# An antibody Fv against a glutathione S-transferase C-terminal domain-containing protein

The target was a glutathione S-transferase C-terminal domain-containing protein from Pseudomonadota.

Target sequence: MSKFLDPNIGALMTLWESTLGATPWFAGTQITGADILMSFPVEASMSRGAPAGGFPNLARFLNTIKARPAYQRALAKGGPFELLS

Starting Fv, numbered sequentially along each chain: VH: QVQLVQSGAEVKKPGASVKVSCKASGYTLNYDTISWVRQAPGQGIEWMGWINVYSGRANYAQKVQGRVTMTTDRSTSTAYMDLRSLRSDDTAVYYCARPAYDPSYSSSGGYGMGVWGQGTTVTVSS VL: DVVMTQSPLSLPVTLGQPASISCRSSQSVDDSYGYTYLNWFQQRPGQSPRRLIYKISNRASGVPDRFSGSGSGTDFTLKISRVEAEDVGFYYCMQEDFYRATFGGGTKVEIK

A model of the two together, with the target as the first chain:
């Protein structure tokens, strides 16, 4: 992992990947505001740090959360999303 | 229905190039990795490489390094594999593949190859 | 690079009997942190490969429960508890990480 990724970004993304391998959301089995907030650094890190093989749990997380109507409504209200949308 | 539909069969002469397309339908090519493998007649499956759609990074098998380029076009949900300087031992069926997610679990089904294209036959002969 | 070695190369089986295919990797497959995975694929005659097992022991969607995967470290096994006629074809193990994937050489299953 560290050998072909930026070691600092790779270690962090690997921790996130492992976490989402155990649960569907960062805080557990149910989505919370933590997942909405985490979606921004996860997406930004994927563009800069994802290896060719990718991070499949992070990909699932992003695809799933971004498709949710509640997430889309939160984006429309101009919350913490302006930097990443 | 998630599908990967590949371009049609190709017949090429040694030294030419081939570009195989792999179009995804029924889902978005956003963050996943698209894999390419091939299978020569009567032989096993050989991994050629893969490309991450979001970062644009690709890794290639050492045997084809330098002759292969993998790209994606997110606006058309299409992945491409371009193999140059073709040789007769490049004759094979070429497959694209992507991850499939297990709907009963939170985790992914791996990096790799849960959904497969139908294959594209490339014949290289003089 | 990882080398995946399958045995046997050819496996003649009797309908209704169990079958077992072994796969050995040259490097340990340790999925404790979710980096490395071991998979099994089936390829029926004239068809694209399809995934049977992912992450050592998880059946892919639509795969009958007569297929099971097991193993750890460098040694892995695919078992078919009762072979059916539709199980004829080639079986491949594959190890993958975020860097690359490596297939085994394949095992031909045929009815004797």
């Amino acid at each position: 992992m560290s050998k072909f990724l930026d070691p600092n970004i790779g270690a962090l993304m690997t921790l996130w990947e492992s976490t989402l391998g155990a649960t569907p959301w960062f805080a557990g089995t149910q989505i919370t505001g933590a997942d909405i907030l985490m979606s921004f650094p996860v997406e930004a890190s994927m563009s800069r740090g994802a290896p060719a093989g990718g991070f499949p749990n992070l990909a699932r997380f992003l695809n799933t959360i971004k498709a949710r109507p509640a997430y889309q409504r939160a984006l429309a209200k101009g919350g913490p999303f302006e930097l990443l949308s | 229905q998630v599908q990967l539909v590949q371009s049609g069969a190709e017949v090429k002469k040694p030294g030419a190039s081939v570009k195989v397309s792999c179009k995804a339908s029924g889902y978005t090519l956003n963050y996943d990795t698209i894999s390419w493998v091939r299978q020569a007649p009567g032989q096993g499956i050989e991994w050629m490489g893969w490309i991450n759609v979001y970062s644009g990074r690709a890794n290639y098998a050492q045997k084809v390094q330098g002759r292969v380029t993998m790209t994606t076009d997110r606006s058309t949900s299409t992945a491409y594999m371009d193999l140059r300087s073709l040789r007769s031992d490049d004759t094979a069926v070429y497959y694209c593949a992507r991850p499939a997610y297990d709907p009963s679990y939170s985790s992914s089904g791996g990096y790799g190859m849960g959904v497969w294209g139908q294959g594209t036959t490339v014949t290289v002969s003089s | 690079d990882v080398v995946m070695t399958q045995s046997p190369l050819s496996l003649p089986v009797t309908l209704g009997q169990p079958a077992s295919i072994s796969c050995r990797s040259s490097q340990s497959v340790d999925d404790s942190y979710g980096y490395t995975y071991l998979n099994w694929f089936q390829q029926r005659p004239g068809q694209s490969p399809r995934r049977l097992i992912y992450k050592i022991s998880n059946r892919a969607s639509g795969v009958p429960d007569r297929f099971s995967g097991s193993g750890s470290g460098t040694d892995f096994t695919l078992k078919i508890s009762r072979v059916e006629a539709e199980d004829v074809g080639f079986y491949y193990c594959m190890q993958e990480d975020f860097y690359r994937a490596t297939f085994g050489g394949g095992t031909k299953v045929e009815i004797k």

Every structure and binding outcome here was computed, and none was measured.

## The VH loops

Design 1 made VH N30->L and VH S55->N, after which the modelled interface was plausibly more stable. VH S55 had hydrogen-bonded to the backbone of target A50. Asparagine kept that bond, added one to the target M46 backbone and rested against target S47, probably because its longer amide could bridge more partners. VH L30 made no lasting contact. Both substitutions were kept in the incumbent, the best design so far.

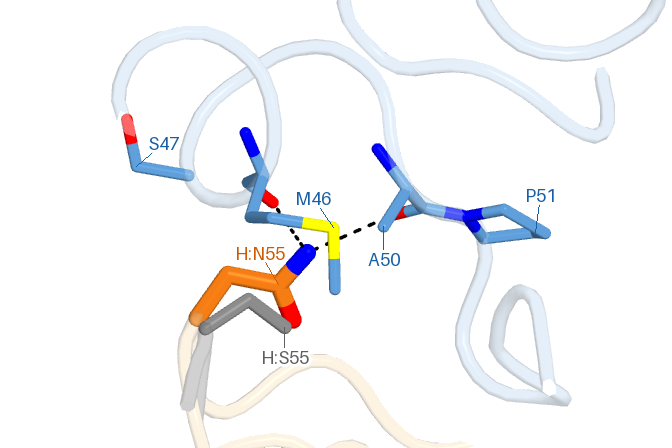
VH S55->N, with the old side chain gray, the new one orange, and target M46, S47, A50 and P51 blue. Throughout, dashed lines are the polar contacts of just the one model drawn; the discussion ignores those that don't recur across predictions.

In design 2, VH Y105->A and VH G110->T pushed predicted binding upward. Alanine gave up the tyrosine's contact with target P24. However, where glycine had only grazed target P56, threonine packed against target P56 and N57 and hydrogen-bonded to N57 and R60 in a shifted pose. Its methyl and hydroxyl groups seemed suited to this partly polar patch. This design became the incumbent.

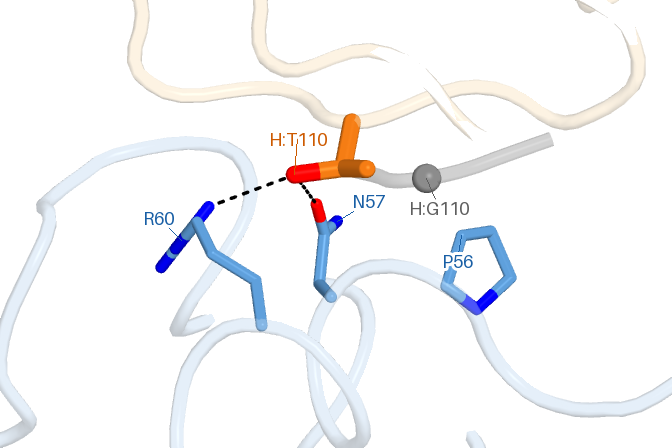
VH G110->T near target P56, N57 and R60, with the old binder laid onto the new pose.

## VL CDR3 and the surrounding loops

Design 3 carried VH R57->T and VL Y99->F, and its predicted affinity decreased sharply. Threonine, presumably too short, lost the arginine's hydrogen bonds to the backbone of target R48 and A50. Phenylalanine stayed against target K3 and P51 but lost both packing and a backbone hydrogen bond at target F4, and the pose moved.

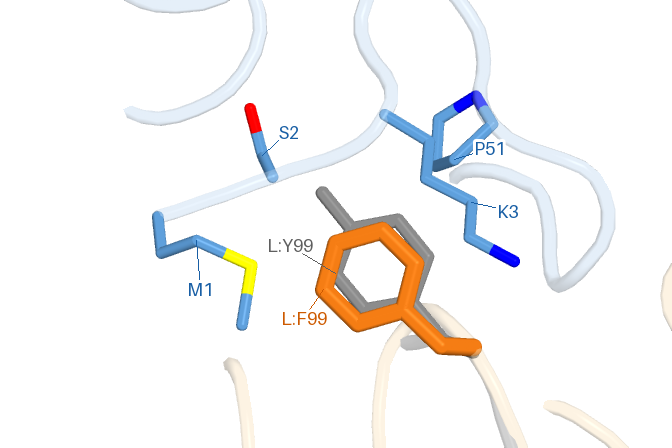
VL Y99->F near target K3 and P51, with the old binder laid onto the new pose.

For design 4, with VH L30->N and VL Y99->F, computed binding strength seemed lower than the incumbent's. VL F99 again let go of target F4, and VH Y54 lost target E43. Either residue at VH position 30 merely brushed target N63, although a role for that reversion could not be excluded.

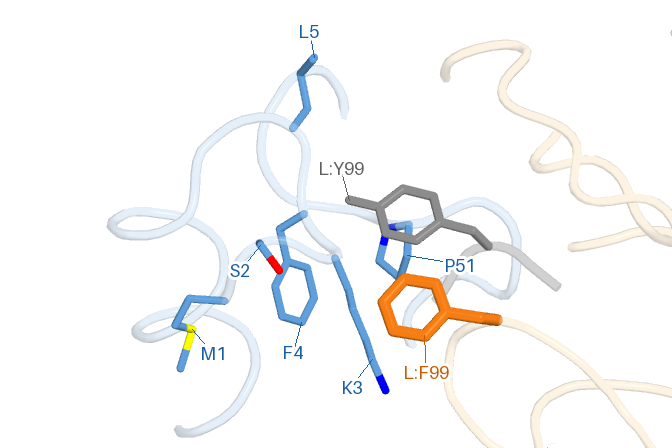
VL Y99->F near target K3, F4, L5 and P51.

Design 5 tested VH D32->E and VL F98->L, and was predicted to be a looser binder than the incumbent. Glutamate gained a hydrogen bond to target N63. Leucine kept target P51 and F55 but no longer reached L5, and three VH hydrogen bonds to the target backbone disappeared. The smaller side chain may have filled this hydrophobic patch less well.

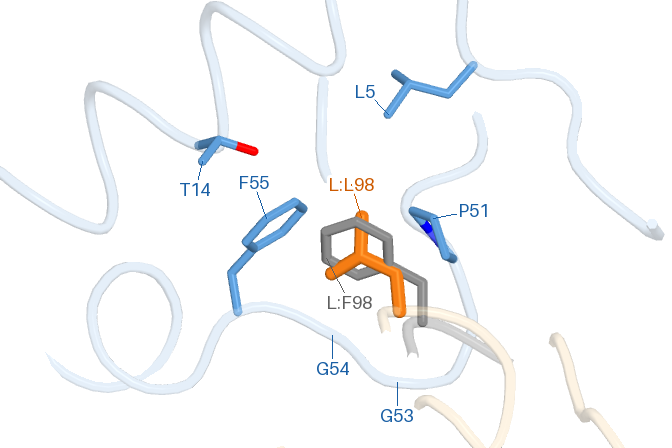
VL F98->L near target L5, P51, G53 and F55.

Design 6, with VH S106->G and VL Y35->T, had diminished predicted affinity versus the incumbent. Neither position held the target steadily before or after, so direct contacts did not explain the result. Elsewhere, VH Y54 lost target E43, and VH T110 lost a hydrogen bond to target N57.

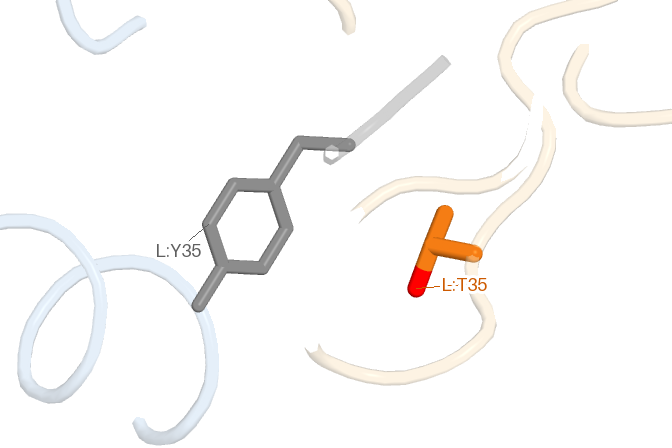
VL Y35->T, with the old binder laid onto the new pose and no target residue close enough to draw.

After VH S108->P and VL F98->P in design 7, the modelled interface was plausibly less stable. VH P108, lacking an amide hydrogen, lost the serine's backbone bond to target G21. VL P98 kept its backbone bond to target G53 and its contact with P51, but surrendered target L5 and F55.

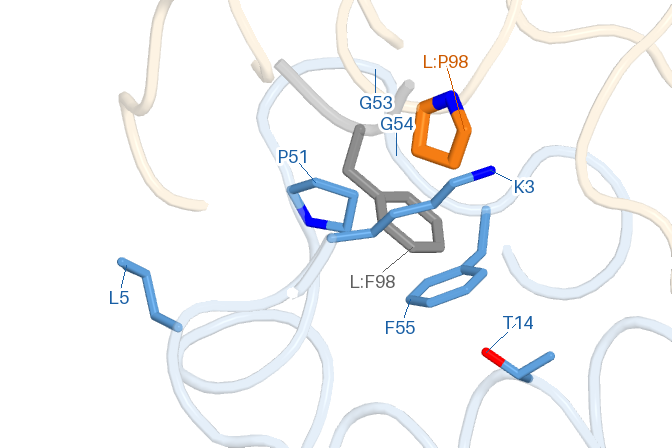
VL F98->P near target L5, P51, G53 and F55.

In design 8, VH D32->M and VL F98->Q pushed predicted binding steeply downward. Methionine found no stable partner where aspartate had skimmed target A59 and N63. Glutamine lost target L5 and F55, suggesting that a polar amide was a poor replacement for the ring. The pose shifted, and VH T33 lost contacts with target G53 and G54.

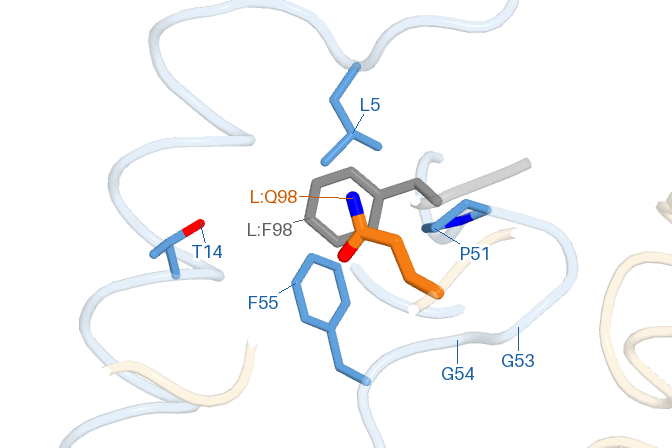
VL F98->Q near target L5, P51, G53 and F55.

## The CDR1 loops and the VH contact surface

Design 9 combined VH Y31->W and VH T33->Y, and its predicted affinity decreased greatly. VH Y31 had hydrogen-bonded to target E43 and K66, and VH T33 to the backbone of target A52, G53 and G54. Larger rings may not have fitted, but no reliable pose emerged to show this.

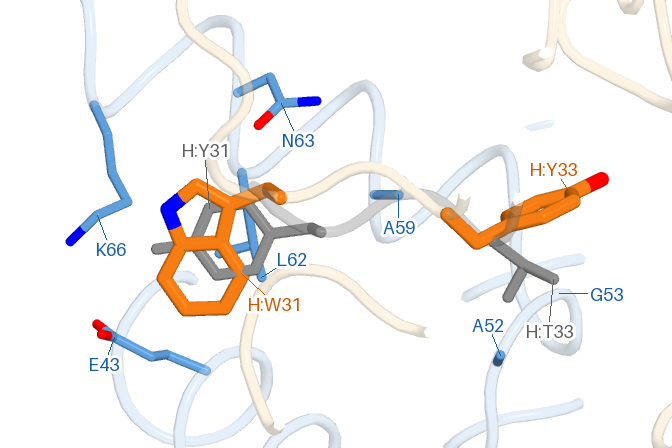
VH Y31->W and VH T33->Y with target E43, A52, G53 and K66.

For design 10, with VH Y54->S and VH T110->Y, computed binding strength seemed lower than the incumbent's. Serine bonded to the target M46 backbone but gave up target E43 and S47. VH Y110 only grazed target P56 and N57 and made none of the threonine's hydrogen bonds, so extra bulk brought less contact.

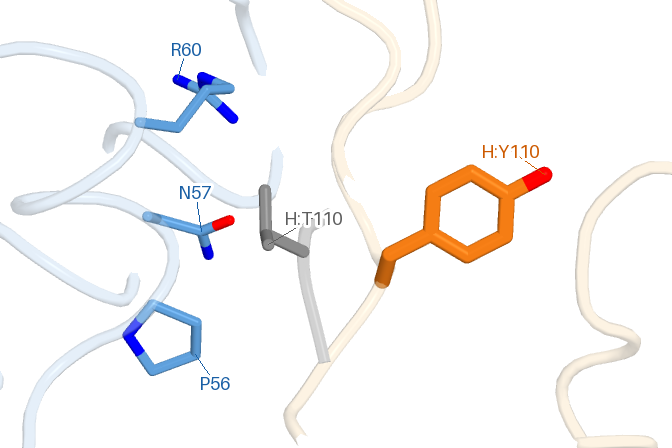
VH T110->Y near target P56, N57 and R60.

Design 11 tested VH A58->L and VL G34->W, and was predicted to be a far looser binder. The alanine had lain at the edge of target A52, and the glycine beside target K3 and F4. Crowding was a possible cause, but the pose was too uncertain to assign new contacts.

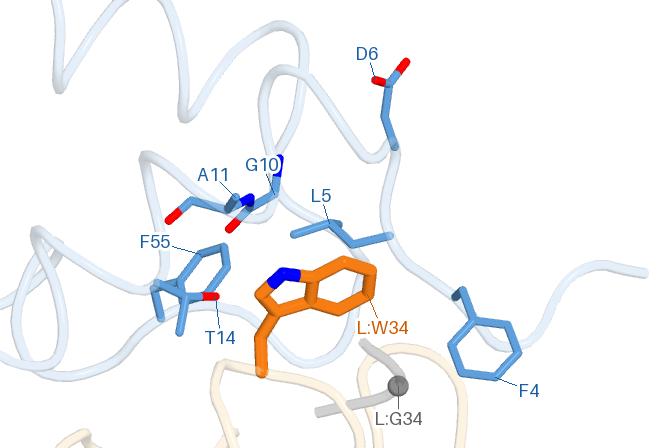
VL G34->W laid onto the earlier pose, near target F4, L5, T14 and F55.

Design 12, with VH S108->P and VH T110->G, had diminished predicted affinity. Proline traded the backbone bond to target G21 for packing against target R60. Glycine lost the threonine's bonds to target N57 and R60, and the pose moved. This was consistent with a useful role for VH T110, without isolating it.

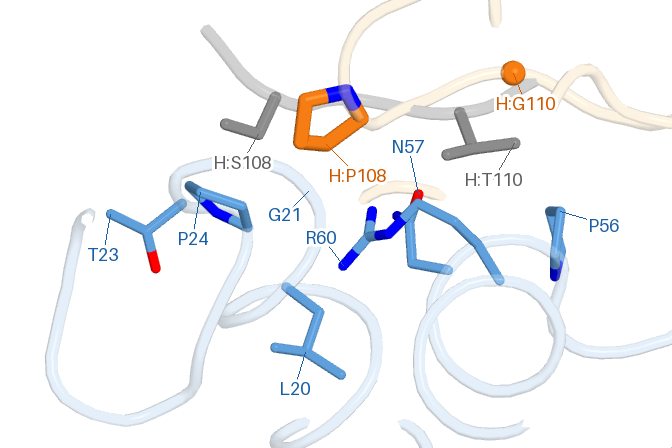
VH S108->P and VH T110->G near target G21, P56, N57 and R60.

## The VL loops and VH CDR3

After VL D31->E and VL Y99->F in design 13, the modelled interface was plausibly more stable. Neither acidic residue made a lasting contact. Phenylalanine lost the hydrogen bond to target F4 but this time packed against all of target K3, F4 and P51. VH Y31 gained target M46, VH R57 gained target L5, and VH N52 regained a backbone bond to target A52, while two other VH hydrogen bonds were lost. Since VL Y99->F had also appeared in two poorer designs, the accompanying substitutions probably mattered. This design became the incumbent.

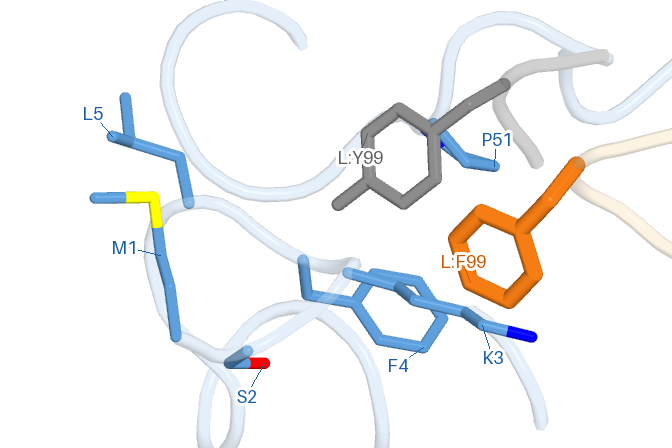
VL Y99->F near target K3, F4, L5 and P51.

In design 14, VH S108->P and VL R100->K pushed predicted binding downward. Proline lay against target A22, T23 and P24 but lost the backbone bond that serine now made to target R60. Neither residue at VL position 100 engaged the target steadily. Added packing may not have repaid the lost bond.

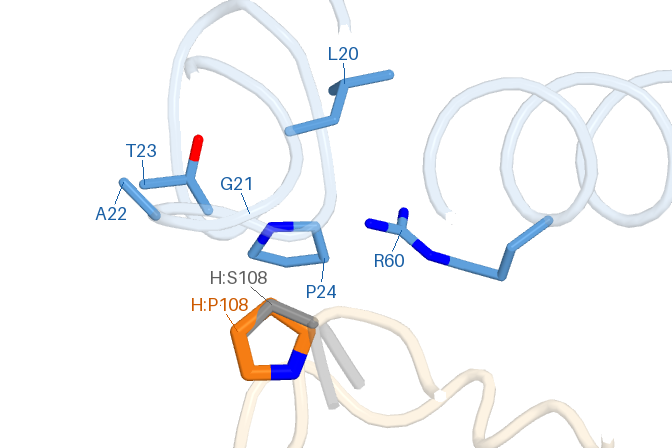
VH S108->P near target A22, T23, P24 and R60.

Design 15 carried VH D102->Y and VH A105->P, and its predicted affinity decreased sharply. Neither position had a firm contact before or after, yet VH T110 lost its packing against target P56 and N57 and its bond to R60. The substitutions may have acted indirectly by reshaping the loop.

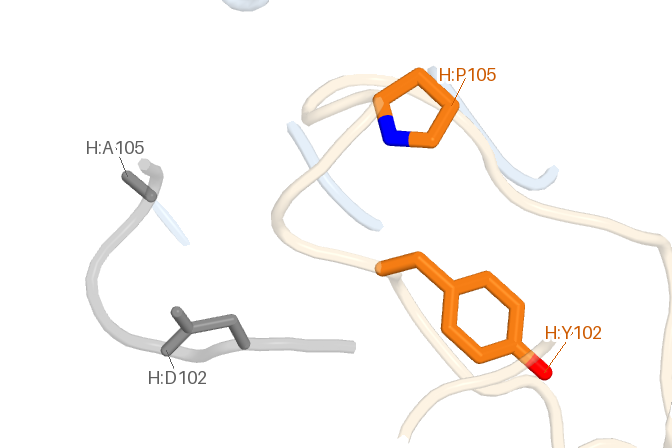
VH D102->Y and VH A105->P, with the old binder laid onto the new pose and no target residue close enough to draw.

For design 16, with VH T110->G and VL F98->P, computed binding strength seemed far lower than the incumbent's. Glycine lost target N57 and R60 and scarcely reached P56, while proline lost the ring's contacts with target T14 and F55. Two patches were thinned at once, and new contacts from VH S106 apparently could not compensate.

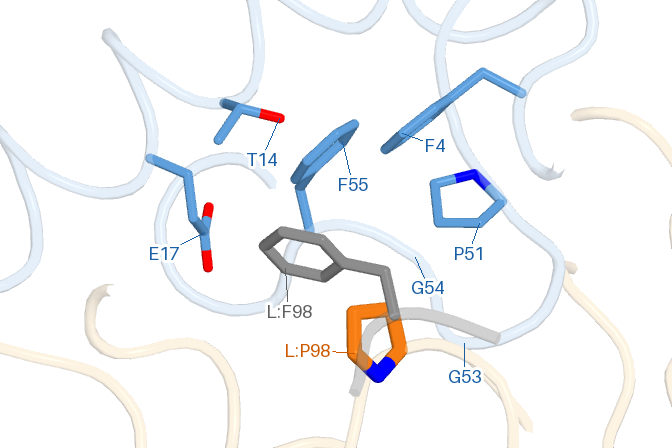
VL F98->P near target T14, P51, G53 and F55.

Design 17 tested VL F98->R and VL F99->Y, and was predicted to be a much looser binder. Arginine kept target P51 and the G53 backbone bond but lost T14 and F55, perhaps because its charge suited that largely nonpolar patch poorly. The restored tyrosine no longer held target K3, F4 or P51, as it once had beside VL F98.

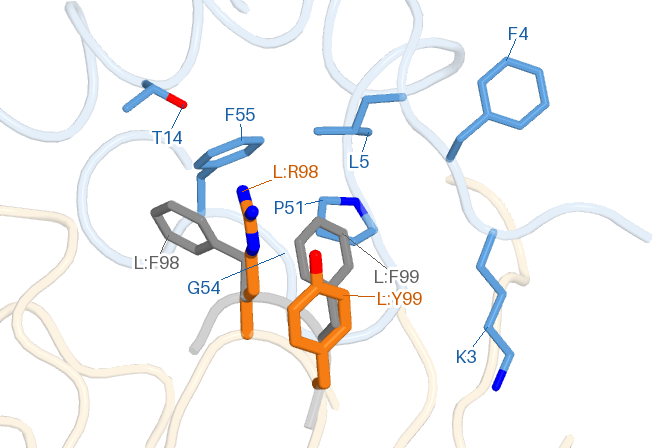
VL F98->R and VL F99->Y near target K3, F4, T14, P51 and F55.

## The whole interface

Design 13 was the best overall, with a confidently modelled interface and far better predicted binding than the start. It carried VH N30->L, S55->N, Y105->A and G110->T, with VL D31->E and Y99->F.

Final sequence: VH: QVQLVQSGAEVKKPGASVKVSCKASGYTLLYDTISWVRQAPGQGIEWMGWINVYNGRANYAQKVQGRVTMTTDRSTSTAYMDLRSLRSDDTAVYYCARPAYDPSASSSGTYGMGVWGQGTTVTVSS VL: DVVMTQSPLSLPVTLGQPASISCRSSQSVDESYGYTYLNWFQQRPGQSPRRLIYKISNRASGVPDRFSGSGSGTDFTLKISRVEAEDVGFYYCMQEDFFRATFGGGTKVEIK

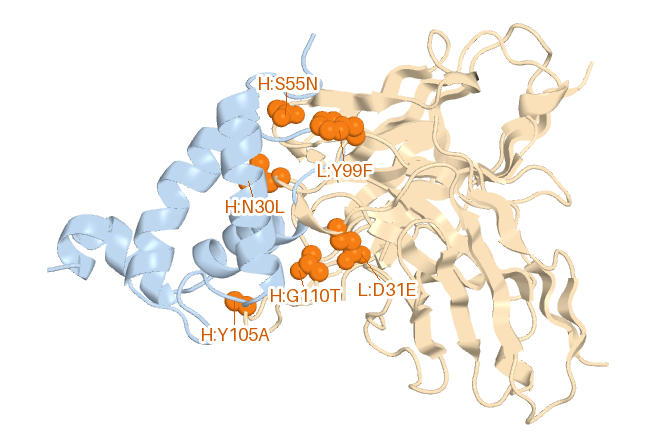
The final complex, with the target pale blue, the binder pale orange and side chains that differ from the start as orange spheres.

The predictions favored polar side chains that could bond to the target backbone between M46 and G54, supplied by VH T33, N52 and N55. They also favored tyrosine at VH 31 against target E43 and K66, tyrosine at VH 54 against target M46 and S47, and a long arginine at VH 57. Near target P56, N57 and R60, the preferred residues were small and polar: VH S108 and T110. Aromatic rings at VL 98 and 99 covered target F4, T14, P51 and F55.

Designs fared worse in the predictions when they replaced VL F98 or VH T110, put proline at VH 105 or 108, or added bulk at VH 31, 33 and 58 or VL 34. Because substitutions came in pairs, each single-position preference remained an inference.